The target is a KaiC-like domain-containing protein from unclassified Candidatus Altiarchaeales.

Target sequence: MDSLNRIMDEGDCFSCLVESPKERMRKDLFNTVNTVAGHGELVYVTTNEPYSTVADNLLALNINTRGIYYIDCISAISEGLDSVDVSFILDISDLNSLSIMVKKQLDRVKDGGFLFLDAVHTLWIYNKSSIVARFTQATVEKAQKAGVNVIFFIVDVKNKDLLRKIAPLFDYFIVSGDALNG

Starting minibinder sequence: QREINPKEFKSIFFRFILENDIDGLEDEKVLDGFLDYFKDFLSENGLTSSLSDDEVKERARKHLDRYRYFQRL

All structures and binding effects here are computed estimates that only experiments could confirm.

Problem. The starting binder is the template, which changes only when a design improves on it. Suppose we introduce Leu73Pro. What happens to predicted binding?

Solution. It decreases sharply. Leu73, the binder's last residue, hydrogen-bonds through its backbone to the target's Arg164. With proline, the binder cannot be placed reliably. Proline's ring restricts the backbone, perhaps preventing the shape this end needs.

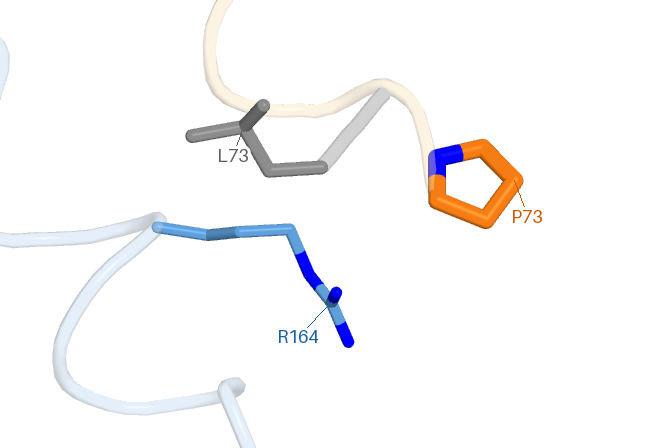
Leu73Pro beside the target's Arg164, with the old side chain gray, the new one orange and target residues blue. Throughout, dashed lines are the polar contacts of just the one model drawn; the text follows the consensus of the predictions, so the two can differ.

Problem. Is Leu18Glu bad news for binding?

Solution. Yes, predicted binding suffers badly. Leu18, in the binder's first helix, rests against the target's Ala133 and Gln137. The glutamate design has no dependable modelled position. A likely reason is the cost of taking a charged group out of water at a site suited to a hydrocarbon.

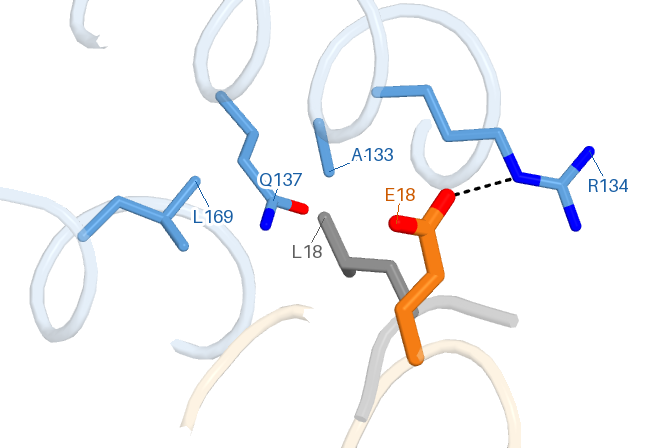
Leu18Glu with the target's Ala133, Arg134, Gln137 and Leu169.

Problem. Is complex formation favoured or disfavoured by Phe14Tyr in the binder?

Solution. Neither; predicted formation is about the same, and the template stands. Both rings lie against the target's Pro168 and Leu169 from the first helix. The added hydroxyl finds no target partner, and a new contact between binder Gln71 and target Arg164 brings no clear benefit.

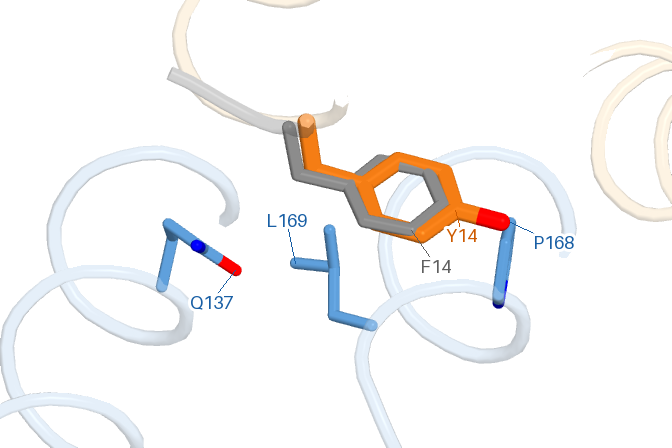
Phe14Tyr with the target's Gln137, Pro168 and Leu169.

Problem. We introduce Lys7Val. How does binding respond?

Solution. Predicted binding decreases. From the first helix, Lys7 hydrogen-bonds to the backbone of the target's Cys13, leans on Gln144 and forms a salt bridge with Asp171. Short, uncharged valine only grazes Gln144. Binder Lys10 also loses its hydrogen bond to the target's Phe170 backbone. A new salt bridge from binder Glu8 to target Lys145 apparently cannot compensate.

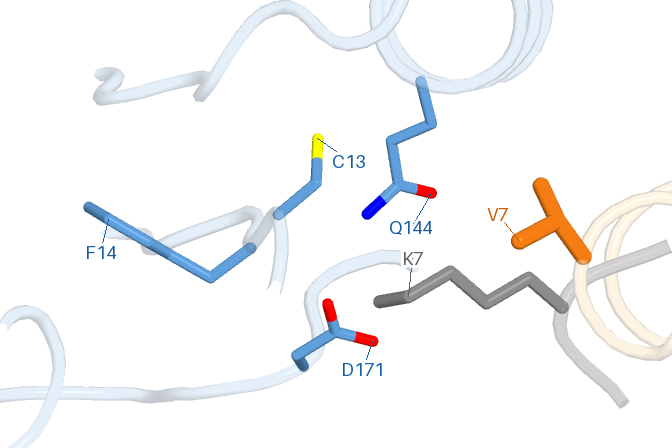
Lys7Val with the target's Cys13, Phe14, Gln144 and Asp171.

Problem. Does Arg66Ser spell trouble for binding?

Solution. Yes, binding is predicted to weaken. Arg66 extends from the binder's third helix to hydrogen-bond with the backbone of the target's Phe170. Serine makes no lasting contact with the target. It can form hydrogen bonds, but is probably too short to span this gap.

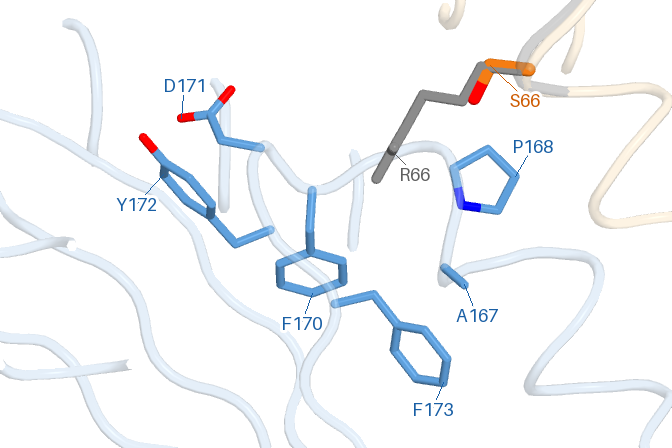
Arg66Ser with the target's Ala167, Pro168 and Phe170 through Phe173.

Problem. Does Arg66Trp favour or disfavour the complex?

Solution. It strongly favours it in the prediction. Tryptophan keeps the hydrogen bond to the target's Phe170 backbone, adds one to the Pro168 backbone, and nestles against Pro168, Leu180, Asn181 and Gly182. Binder Tyr69 now meets Leu180 too. The indole combines a hydrogen-bond donor with a broad face, plausibly covering surface that arginine and serine leave unused. This design becomes the template.

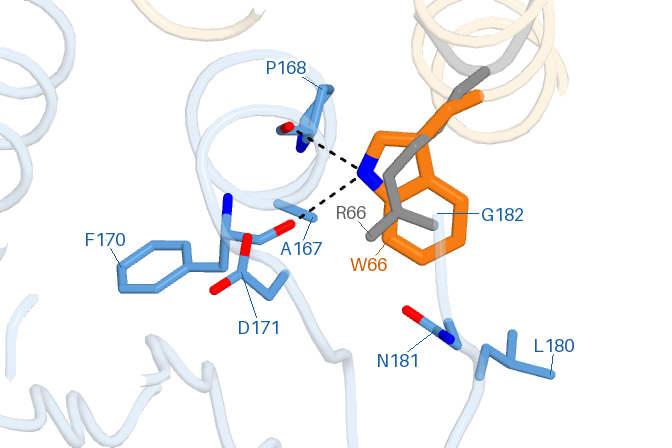
Arg66Trp with the target's Ala167, Pro168, Phe170, Asp171, Leu180, Asn181 and Gly182.

Problem. What happens to binding if we introduce Phe70Met into the Trp66 template?

Solution. Predicted binding falls steeply. Phe70, in the third helix, sits against the target's Ala167, Pro168 and Phe173. With methionine, no trustworthy arrangement of the complex emerges. Hydrophobicity alone seems insufficient, and a flexible chain may be a poor substitute for a flat, rigid ring.

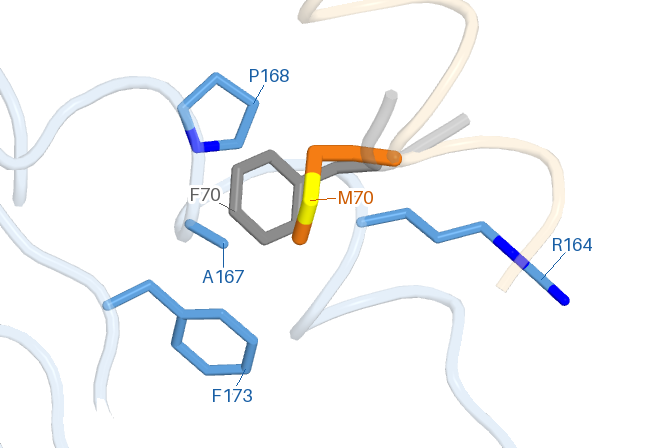
Phe70Met with the target's Arg164, Ala167, Pro168 and Phe173.

Problem. Is Phe14Trp in the binder bad news?

Solution. Yes, computed binding is much poorer. Tryptophan retains contact with the target's Pro168 and Leu169 and also reaches Gln137. Meanwhile, binder Ser11 loses its backbone hydrogen bond to Gln137, and binder Arg15 no longer rests against the target's Glu141. The larger ring may crowd the site, though the contacts alone do not explain so large a drop.

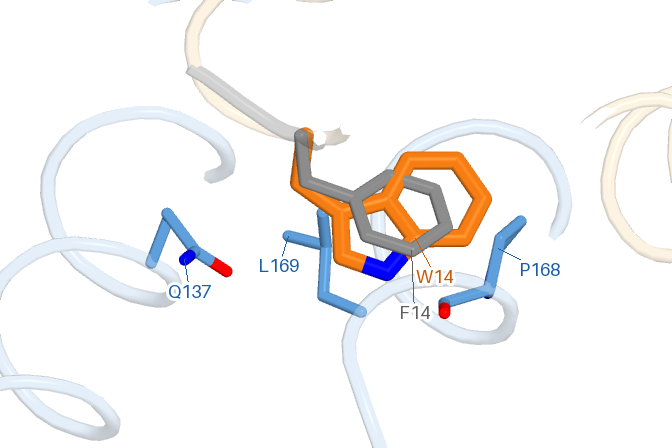
Phe14Trp with the target's Gln137, Pro168 and Leu169.

Problem. Is complex formation favoured or disfavoured by Phe14Asn in the binder?

Solution. Favoured, according to the prediction. Asparagine gives up the target's Pro168, stays against Leu169, and both touches and hydrogen-bonds to Gln137. A compact polar group may suit the space beside that glutamine better than a ring. The same Ser11 and Arg15 contacts disappear as with tryptophan, so their loss cannot by itself explain that earlier drop. The template now carries Asn14 and Trp66.

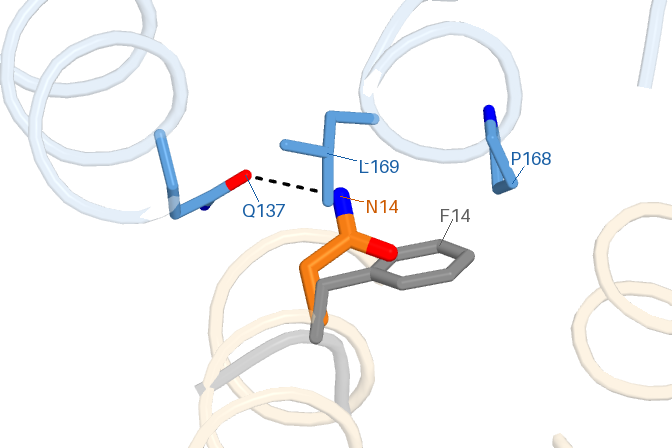
Phe14Asn with the target's Gln137, Pro168 and Leu169.

Problem. Suppose we introduce Asn14Ser. What happens to binding?

Solution. Predicted binding stays roughly put, and the template keeps Asn14. Serine still touches the target's Gln137, but loses the hydrogen bond to it and the contact with Leu169. Binder Lys10 gains a hydrogen bond to the target's Pro168 backbone, which may compensate. Asparagine's hydrogen bond thus looks dispensable, and being small and polar may matter more.

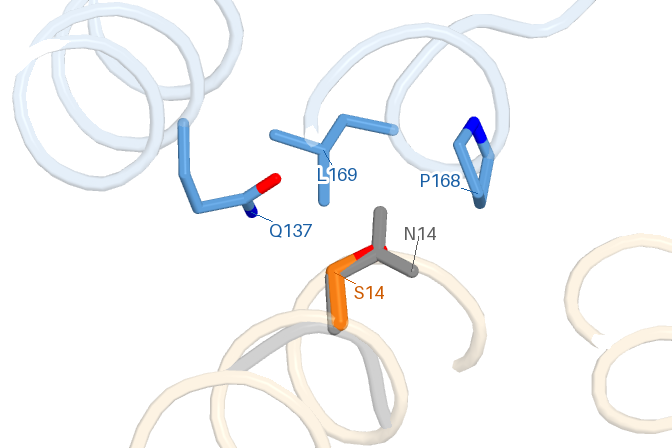
Asn14Ser with the target's Gln137, Pro168 and Leu169.

Problem. Is Gln71Leu bad for binding?

Solution. Yes, predicted binding suffers greatly. Gln71, in the third helix, hydrogen-bonds to the backbone of the target's Arg164. Leucine has no polar group to offer and merely brushes that residue. Binder Trp66 and Tyr69 also lose contact with the target's Leu180, suggesting that glutamine helps seat the whole helix.

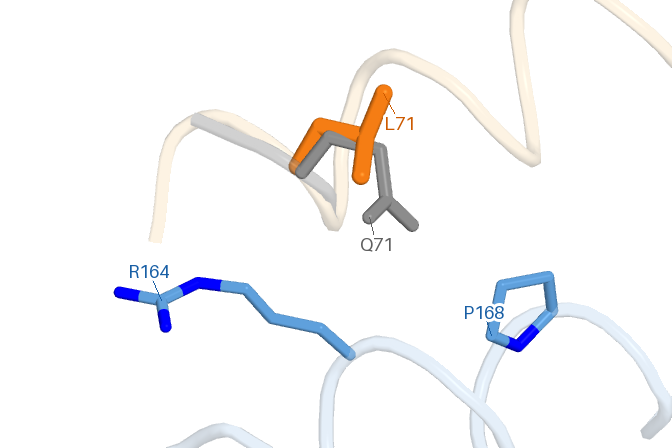
Gln71Leu with the target's Arg164 and Pro168.

Problem. Does Leu73Met favour or disfavour complex formation?

Solution. Neither; the computed result hardly changes, so the template keeps leucine. Methionine preserves the backbone hydrogen bond to the target's Arg164 and adds a contact with Leu163, without clear gain. Taken with the proline design, this suggests that backbone geometry matters more here than the exact side chain.

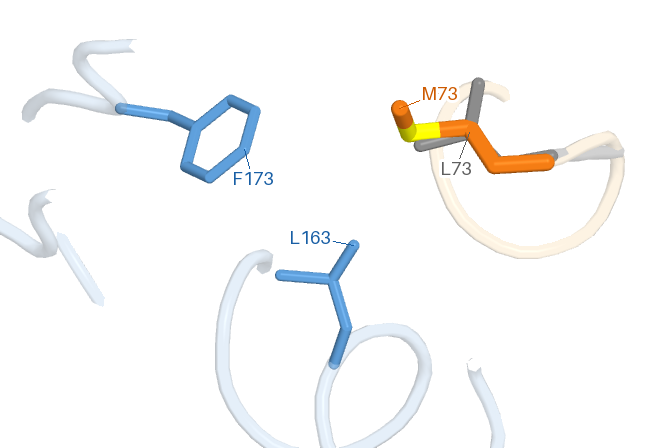
Leu73Met with the target's Leu163 and Phe173.

Problem. We introduce Phe70Ile. What becomes of binding?

Solution. It is predicted to decrease. Isoleucine keeps the target's Ala167 and Pro168 but loses Phe173, while binder Gln71 gains a hydrogen bond from its own backbone to the target's Arg164. The shorter, branched side chain probably fills the site less well and gives up a useful contact between aromatic rings.

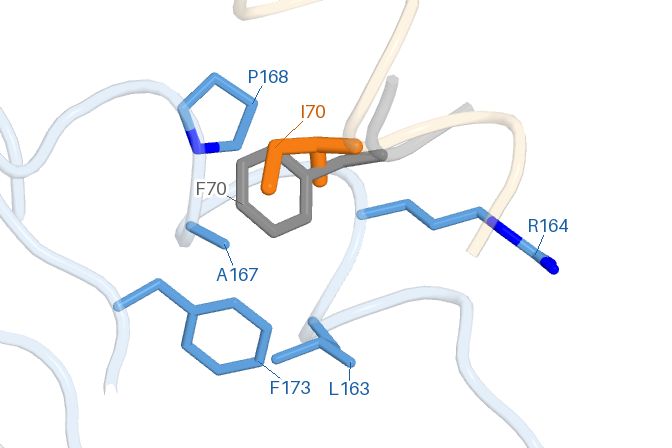
Phe70Ile with the target's Leu163, Arg164, Ala167, Pro168 and Phe173.

Problem. Is Phe70Trp bad news for binding?

Solution. Yes, predicted binding suffers. Tryptophan keeps the target's Ala167, Pro168 and Phe173 and adds Leu163, so lost contacts do not explain the result. Since methionine and isoleucine also fall short, the site appears to prefer phenylalanine's particular size and shape.

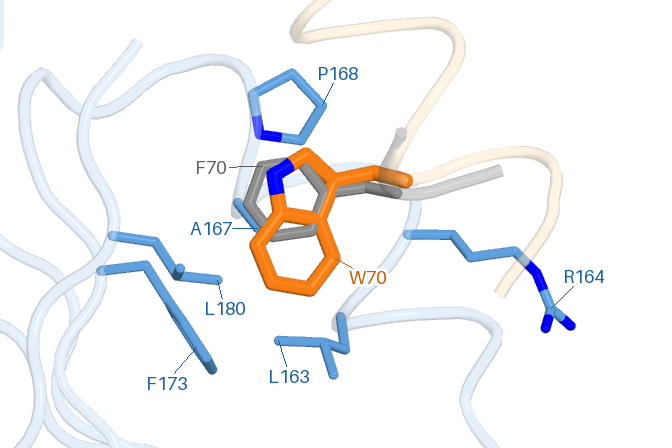
Phe70Trp with the target's Leu163, Arg164, Ala167, Pro168, Phe173 and Leu180.

Problem. Is the complex favoured or disfavoured by Gln71Tyr?

Solution. Strongly disfavoured in the prediction. Tyrosine loses the hydrogen bond to the target's Arg164 backbone and only skims that residue. Binder Trp66 also parts from the target's Leu180, Asn181 and Gly182. A hydroxyl on a rigid ring presumably cannot sit where glutamine's amide does, and, as with leucine, the effect spreads along the helix.

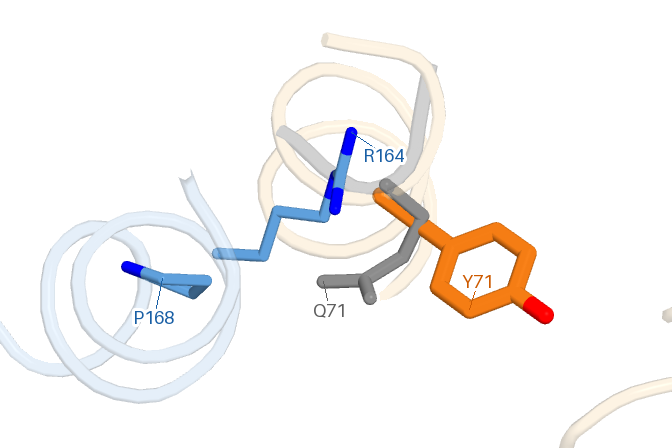
Gln71Tyr with the target's Arg164 and Pro168.

Problem. Suppose we introduce Lys10Trp. What happens to binding?

Solution. Predicted binding drops sharply. Lys10, in the first helix, hydrogen-bonds to the target's Phe170 backbone and forms a salt bridge with Asp171. The tryptophan design leaves the binder's placement uncertain. Exchanging a flexible positive group for a bulky neutral ring removes the charge pairing and may also crowd this target loop.

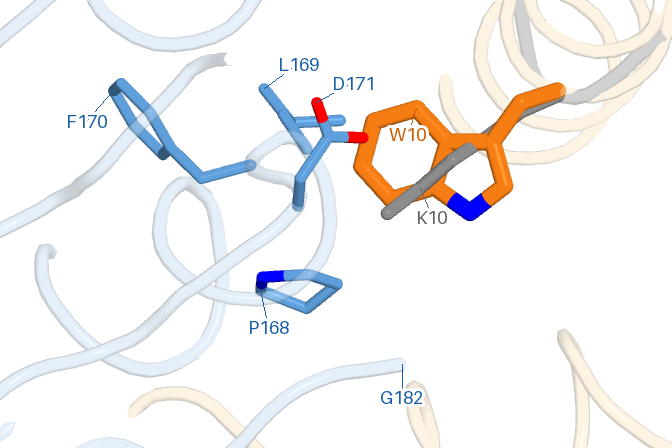
Lys10Trp laid onto the template's pose, with the target's Pro168, Leu169, Phe170, Asp171 and Gly182.

The best design carries Arg66Trp and Phe14Asn. It is predicted to bind far better than the starting binder, with a confidently modelled interface.

Final sequence: QREINPKEFKSIFNRFILENDIDGLEDEKVLDGFLDYFKDFLSENGLTSSLSDDEVKERARKHLDWYRYFQRL

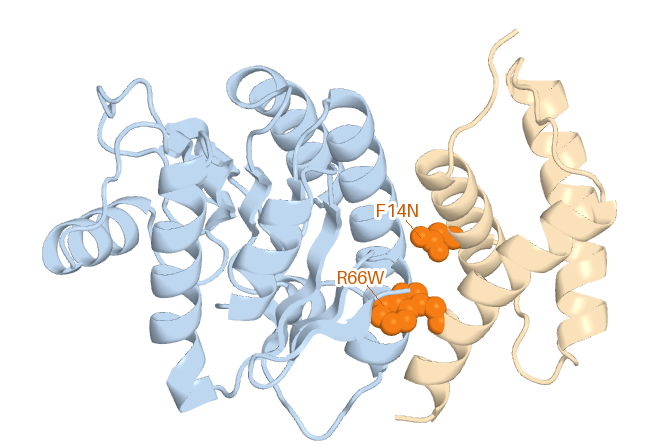
The whole final complex, with the target pale blue, the binder pale orange and the side chains that differ from the start as orange spheres.

The predictions favour a binder whose first and third helices flank the target's stretch from Ala167 to Phe173. On the first helix, they favour long, positively charged side chains at 7 and 10, where lysines pair with the target's Asp171 and bond to nearby backbone. Position 14 does best with a small polar residue, asparagine or serine, beside the target's Gln137, and position 18 prefers hydrophobic leucine to glutamate.

On the third helix, they favour tryptophan at 66, which combines hydrogen bonds to the target's backbone with broad contact from Pro168 to its C-terminal residues. Position 70 wants phenylalanine against the target's Ala167, Pro168 and Phe173, and position 71 wants glutamine's amide at the Arg164 backbone. Leucine or methionine serves at 73.

The predictions argue against removing the charge at binder positions 7 or 10, adding a negative one at 18, shortening 66 to serine, and putting leucine or tyrosine at 71 or proline at 73. Nor do they reward bulk everywhere: tryptophan gives the largest computed gain at 66, yet is disfavoured at 10, 14 and 70.